Mutating a minibinder against bacterial ribosomal protein bL21

The binder covered a largely nonpolar surface of bL21, a protein of the large ribosomal subunit, made up of several strands and an adjoining loop. Binding and structures throughout are computational predictions, not measurements.

Target sequence: MYAVIKSGGKQYRVSEGDFLKVEKLVGDKGDTVTFDEILMVSKEGAVKIGTPLVEGAKVIGEIMDQDRGPKVFIFKMKRRKGYRKKTGHRQDLTGLKIKEIVV

Starting binder, 76 residues: GEEEDEENEAFFTILIEIIRELQALAKKGKEEPKEVIKELKSLKKNVRAKAKRGDLSENIARSVIKKANKLIRRLQ

Here is the predicted structure of the unmutated complex.
Amino acid sequence: MYAVIKSGGKQYRVSEGDFLKVEKLVGDKGDTVTFDEILMVSKEGAVKIGTPLVEGAKVIGEIMDQDRGPKVFIFKMKRRKGYRKKTGHRQDLTGLKIKEIVV
Amino acid sequence: GEEEDEENEAFFTILIEIIRELQALAKKGKEEPKEVIKELKSLKKNVRAKAKRGDLSENIARSVIKKANKLIRRLQ
């Protein structure tokens, strides 16, 4: 069973238990996110396609990683960057674990 | 396997294009119902051809065609 969700102007294929990175969402690690913009659901060979959305479907995820871009660079002007070495978040992305696909 | 992973990505690309086309036609049908009916009939033909070639699963093709038929009935 999988679904196609729309979030942040992008589309994602998801199954229960998947980990994926999506366009930045509001929330902190451990927060539950519900996606109600479901474009398609495939379950047991049955396919439901939305025009625009599949009614009554939702996908529930948990935020696993939530990092904003390099605020640490502001301190770099005054203090060295020894506080935070990982500077690689060019895109604001949220790490999600897909908990449940509700149809 | 490996060949299934590549097939799945191709199927996903085709699927997204079809979903976007259906959504656009559903929206356009509010203003141009006769034109959209023609485009929905063309979409059904293309979807059937893709399924025959193996570019789209039969189950997905049936569901797209069923949705297109429903939209055509609403617009007539």

At the start, binder helix 1 ran across target V4, Q11, Y12, R13, L39 and M40 to the loop residues T51 and P52. Helix 3 lay along target G45, V47, I49 and T51. Each trial was made from, and compared with, the best design so far, called the reference.

Trial 1. On this prediction, L to H at position 22 would have made binding weaker. In helix 1, L22 had packed against target T51, whereas the histidine variant could not be placed reliably on the target. A polar ring was probably a poor substitute for leucine beside the threonine methyl group. The starting design remained the reference.

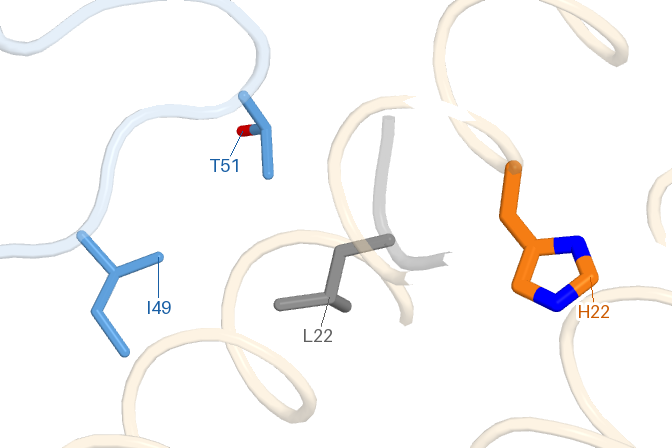
L to H at position 22 near target I49 and T51, overlaid on the earlier pose, with the old side chain gray, the new one orange and target residues blue. Here and below, any dashes link polar atoms that lie close in one sampled model; a bond that most other predictions lack is treated as absent in the text.

Trial 2. The variant with I to T at position 18 was predicted to lose much of its affinity. This helix 1 isoleucine had no consistent contact with the target, yet threonine left the binding pose uncertain. The smaller, polar side chain may have weakened the binder's own helical packing. It was dropped.

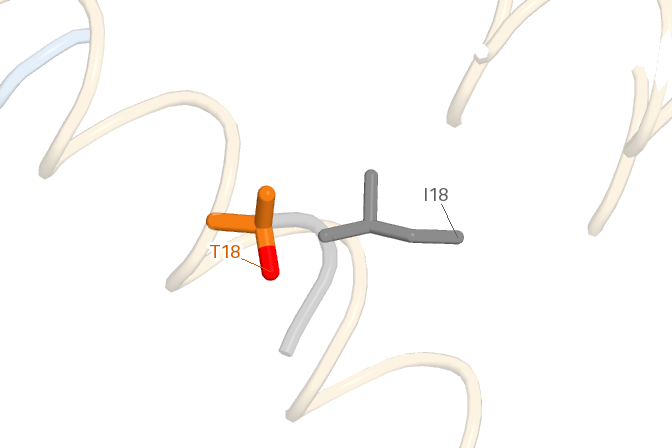
I to T at position 18, overlaid on the earlier pose, with no target residue close enough to draw.

Trial 3. Following A to Y at position 26, S to A at position 63 and V to F at position 64, the modelled complex was more stable. In helix 1, A26 had only grazed target T51, while the larger tyrosine packed against it. In helix 3, A63 gave up serine's hydrogen bond to the target V47 backbone but still lay against V47 and I49, and F64 met I49 as valine had. Binder Q23 gained a hydrogen bond to the target G50 backbone, and binder K67 left T51. Better coverage of the loop may have helped, but this trial could not apportion credit. All three mutations entered the reference.

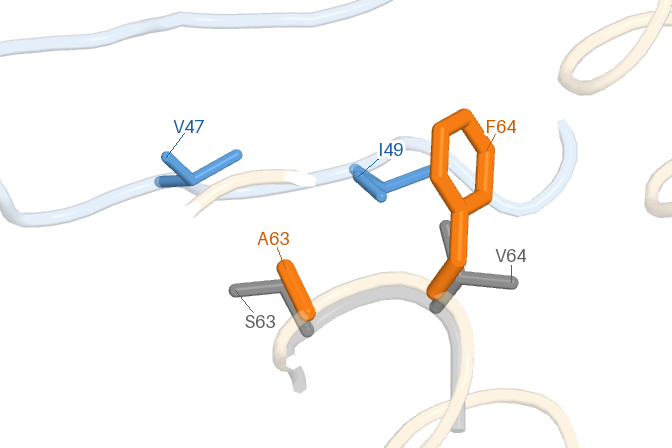
S to A at position 63 and V to F at position 64, with target V47 and I49.

Trial 4. I to D at position 60 versus the reference: the advantage in predicted binding went to the reference. In helix 3, I60 had packed on target M40 and V47. Aspartate kept M40 and hydrogen-bonded to target Y2, but lost V47. Binder L15 gained contact with Y2, while binder N59 lost both its hydrogen bond and its packing at target G45. The new bond probably could not repay the cost of placing a charge among nonpolar side chains.

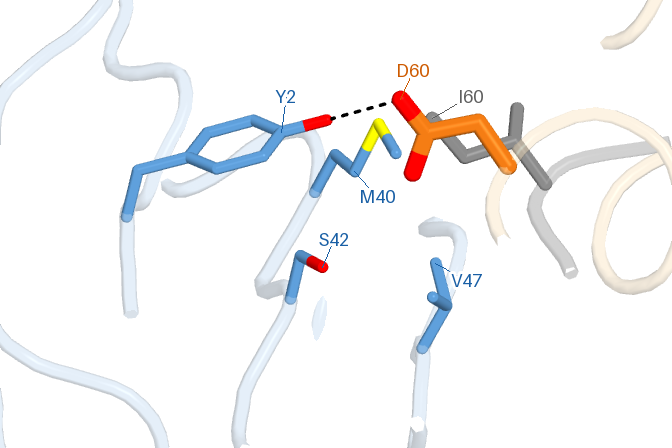
I to D at position 60, with target Y2, M40, S42 and V47.

Trial 5. F to M at position 12 improved predicted affinity. In helix 1, methionine touched the same target residues as phenylalanine: V4, Q11, Y12 and R13. Nearby, binder F11 began packing on target R13, and binder I19 lost target M40. A flexible nonpolar chain may have fitted these strands better than a rigid ring and let its neighbor settle against R13. M12 was carried forward.

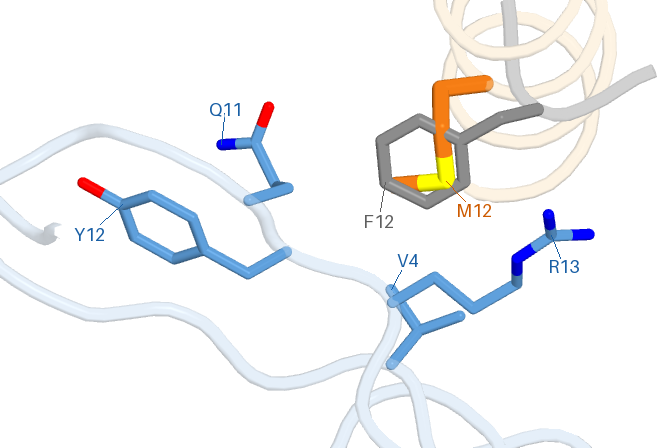
F to M at position 12, with target V4, Q11, Y12 and R13.

Trial 6. With E to R at position 7, the modelled grip on the target was far looser than before. E7, early in helix 1, had made no lasting target contact, and the arginine variant had no dependable pose. The contacts did not explain this, though a charge reversal could have disturbed the helix or its attraction to a target rich in basic residues. E7 stayed.

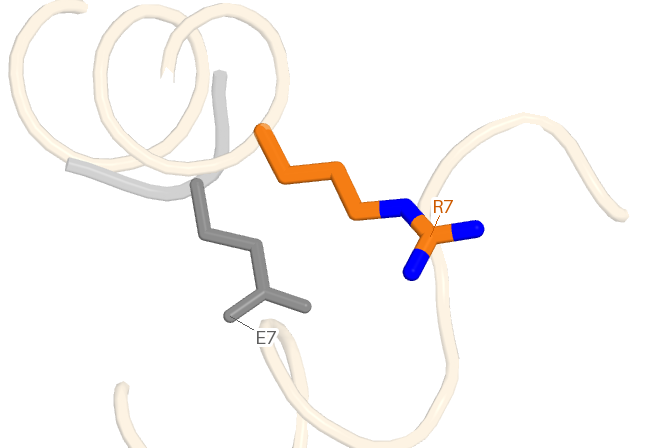
E to R at position 7, with no target residue within drawing range.

Trial 7. N to R at position 59 was predicted to make binding weaker. In helix 3, N59 had both rested on target G45 and hydrogen-bonded to its backbone. Arginine kept the packing but not the bond, which suggested that the short amide had the appropriate reach for this loop. The reference was unchanged.

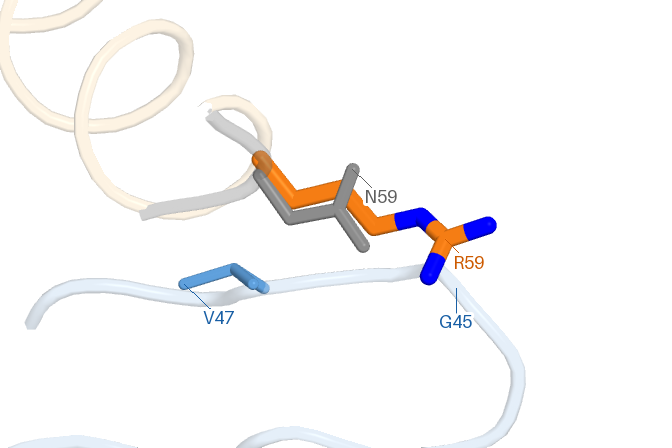
N to R at position 59, with target G45 and V47.

Trial 8. The variant with I to P at position 60 lost a great deal of computed affinity. Proline still touched target M40 and V47, but binder Q23 lost its hydrogen bond to the target G50 backbone. Proline has no backbone NH to donate within a helix, so it may have distorted helix 3 and shifted the wider interface. It was not kept.

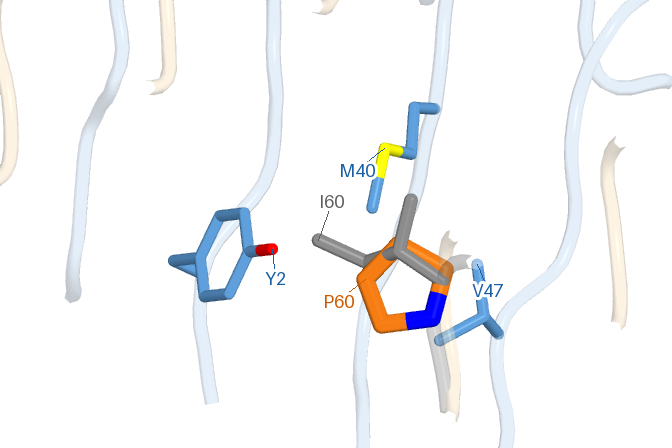
I to P at position 60, with target Y2, M40 and V47.

Trial 9. After K to Q at position 67, the complex was predicted to be much less stable. The helix 3 lysine had packed on target I49. Glutamine touched both I49 and T51, but the bond from binder Q23 to target G50 disappeared. Lysine's length or charge may have mattered more than the added contact, and K67 was retained.

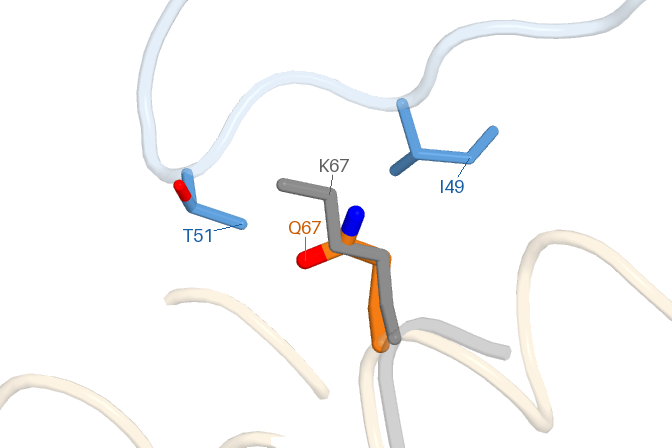
K to Q at position 67, with target I49 and T51.

Trial 10. Between I to F at position 16 and the reference, predicted binding strongly favored the reference. Both side chains packed on target Q11 from helix 1, so the contacts gave no explanation. The bulkier, flat ring may have sat less comfortably against these strands.

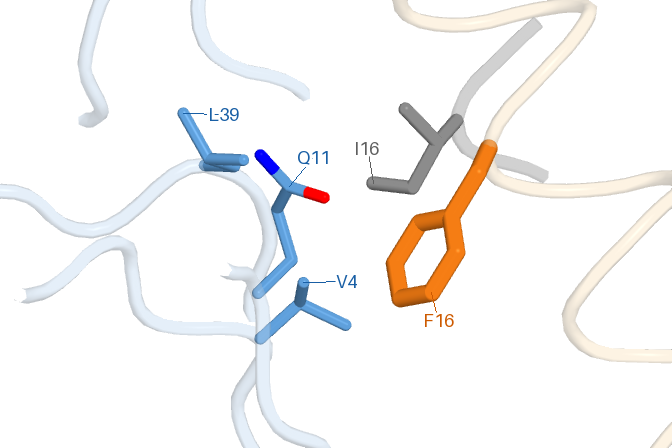
I to F at position 16, with target V4, Q11 and L39.

Trial 11. I to V at position 60 weakened predicted affinity. Valine, one carbon smaller, kept target M40 but no longer reached V47. Together with the aspartate result, this suggested that the position needed a nonpolar side chain long enough to span both, while proline suggested that it also had to suit a helix. I60 stayed.

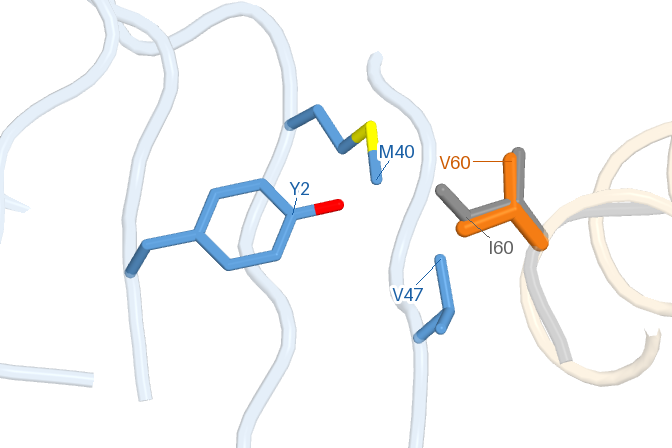
I to V at position 60, with target Y2, M40 and V47.

Trial 12. The variant with K to I at position 67 had a much looser predicted grip. Like glutamine, isoleucine kept target I49 and added T51, and again binder Q23 lost its bond to target G50. Binder L22 also came off T51. Since polar and nonpolar replacements both fared badly, the long, charged lysine seemed better suited to this spot and was retained.

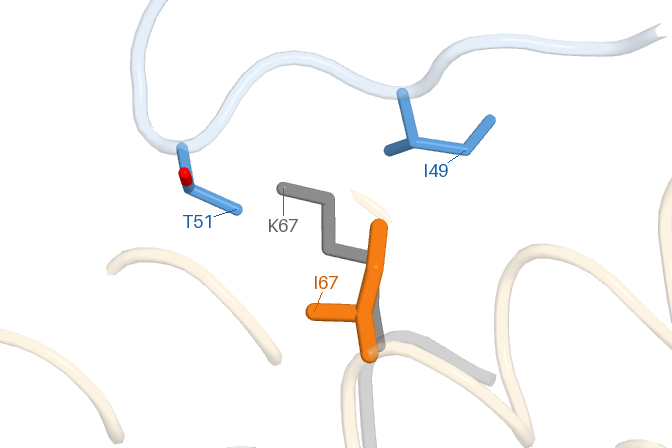
K to I at position 67, with target I49 and T51.

Trial 13. By the model, A to L at position 63 would have made binding far weaker. Alanine had sat against target V47 and I49, and with leucine no trustworthy pose emerged. Helix 3 probably approached this strand too closely to admit a large side chain, even a nonpolar one. A63 was kept.

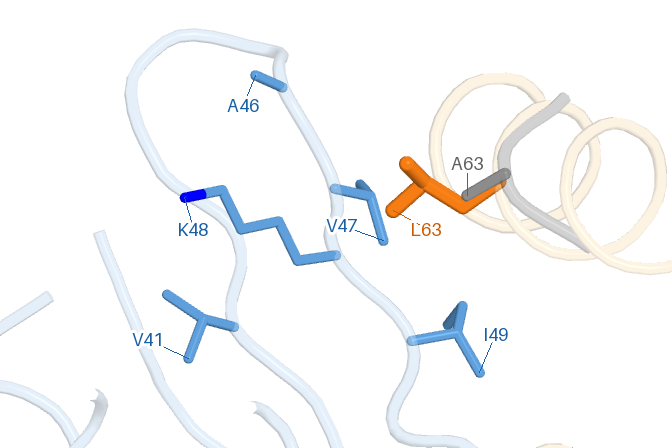
A to L at position 63, overlaid on the earlier pose, with target V41, A46, V47, K48 and I49.

Trial 14. The variant combining I to F at position 16, L to I at position 22 and K to R at position 41 was expected to lose much of its affinity. F16 still met target Q11, but I22 only brushed T51, which leucine had packed against. Position 41, in helix 2, made no regular target contact with either residue. Binder K67 gained packing on T51 and a hydrogen bond to the target I49 backbone, while binder Q23 lost its bond to G50. F16 alone had caused a large predicted loss, so the effects of the other two remained unclear. None was adopted.

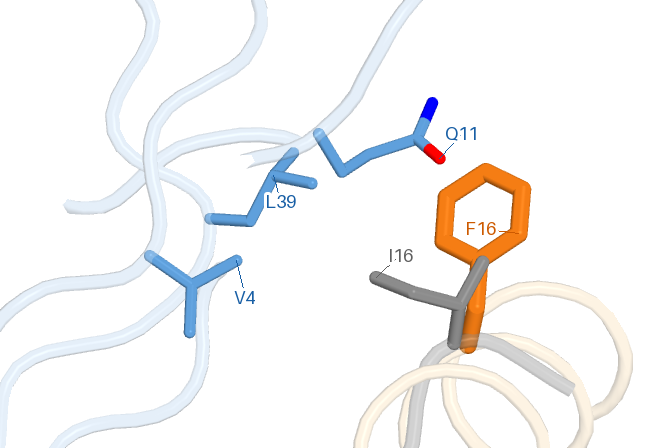
I to F at position 16, with target V4, Q11 and L39.

Trial 15. Following I to F at position 16, L to I at position 22 and K to Q at position 67, the computed complex was far less stable. F16 now reached target V4 and L39 as well as Q11, but binder M12 lost V4 and Y12, as though the ring had displaced it. I22 and Q67 only skimmed target T51, Q67 no longer packed on I49, and binder I60 lost V47. F16 and Q67 had each been unfavorable alone, so no blame could be assigned to I22. The reference stood.

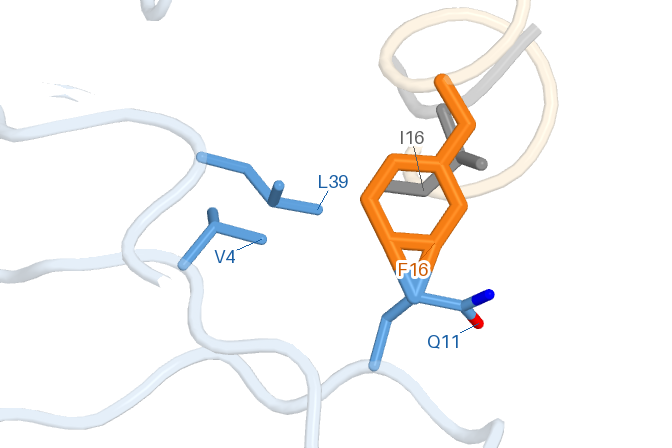
I to F at position 16 in the variant also mutated at positions 22 and 67, with target V4, Q11 and L39.

Trial 16. Y to S at position 26 versus the reference: the reference had a large advantage in predicted binding. Tyrosine had packed on target T51, whereas serine held no stable contact and the binder took a different pose. The large ring probably anchored this end of helix 1, consistent with a role in the gain of trial 3. Y26 stayed.

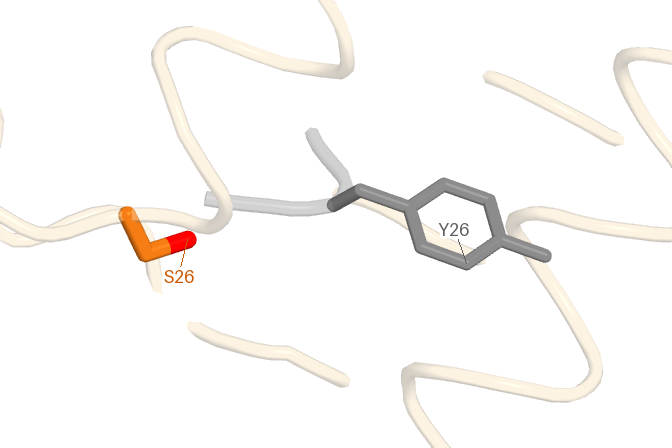
Y to S at position 26, with the old binder overlaid on the new pose and no target residue close enough to draw.

Trial 17. F to V at position 64 left predicted affinity about as it was. The restored valine packed on target I49 just as phenylalanine had, and binder K67 regained T51. Either nonpolar residue appeared sufficient, which suggested that the gain in trial 3 owed more to positions 26 or 63. The reference kept F64.

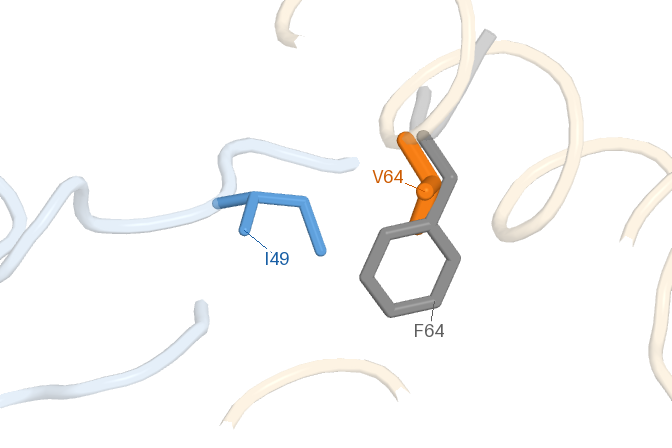
F to V at position 64, with target I49.

Trial 18. With D to P at position 5, the predicted grip was looser than before. Neither residue held a contact with the target, but binder F11 lost its packing on target R13. Proline may have disturbed the start of helix 1, or the lost negative charge may have mattered. The mutation was discarded.

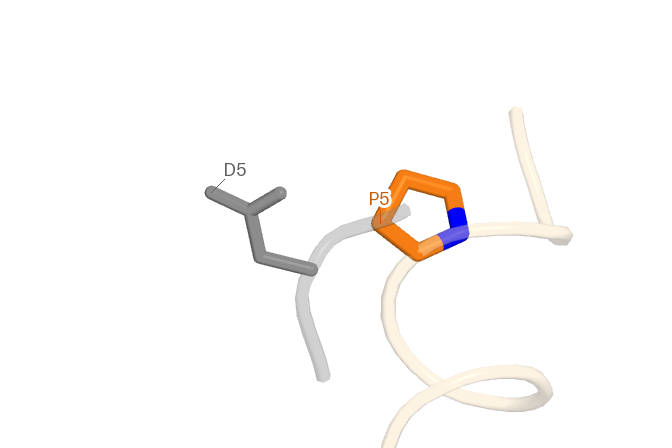
D to P at position 5, with the old binder overlaid on the new pose and no target residue near enough to show.

Trial 19. G to S at position 1 was predicted to make binding stronger. Neither residue, in the loop at the binder's N terminus, had a persistent target contact, so the interface offered no explanation. The serine variant became the reference.

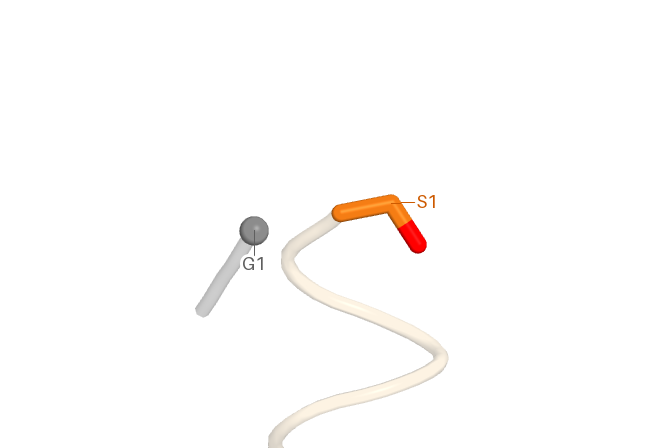
G to S at position 1, with no target residue close enough to draw.

The best design overall was that of trial 19, carrying S1, M12, Y26, A63 and F64. Its predicted binding was far better than that of the start, and its interface was modelled with confidence.

Final binder: SEEEDEENEAFMTILIEIIRELQALYKKGKEEPKEVIKELKSLKKNVRAKAKRGDLSENIARAFIKKANKLIRRLQ

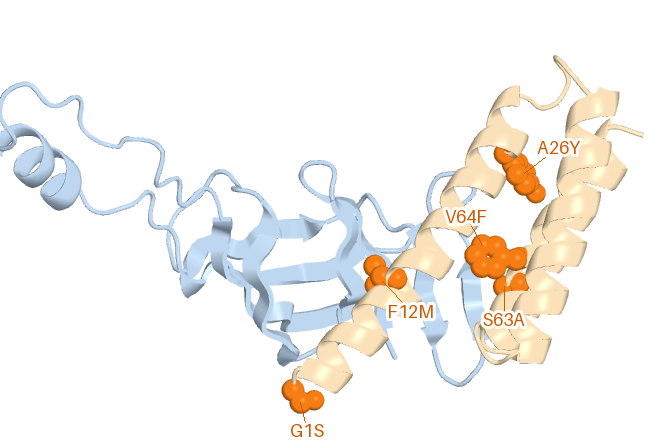
The whole final complex, with the target pale blue, the binder pale orange and side chains that differ from the start as orange spheres.

For this target, the predictions favored close nonpolar packing edged by hydrogen bonds to loop backbone. On helix 1, that meant flexible methionine at position 12 against target V4, Q11, Y12 and R13, isoleucine rather than phenylalanine at 16 against Q11, and leucine at 22 with a large ring at 26 against T51. Binder F11 on target Y2 and R13, L15 on M40, and Q23 bonding to the G50 and P52 backbone also carried the interface, though none was mutated. The bond to G50 was missing in several of the poorest variants.

On helix 3, the predictions favored asparagine at 59 for the target G45 backbone, isoleucine at 60 spanning M40 and V47, and a small residue at 63 against V47 and I49. Beside I49, position 64 accepted valine or phenylalanine, while 67 did best as lysine. The predictions argued against proline in helix 1 or 3, charge at 60, bulk at 16 or 63, and a small side chain at 26. They also favored retaining binder E7 and I18, which lay off the interface, and gave no reason to think that an added contact alone would improve binding.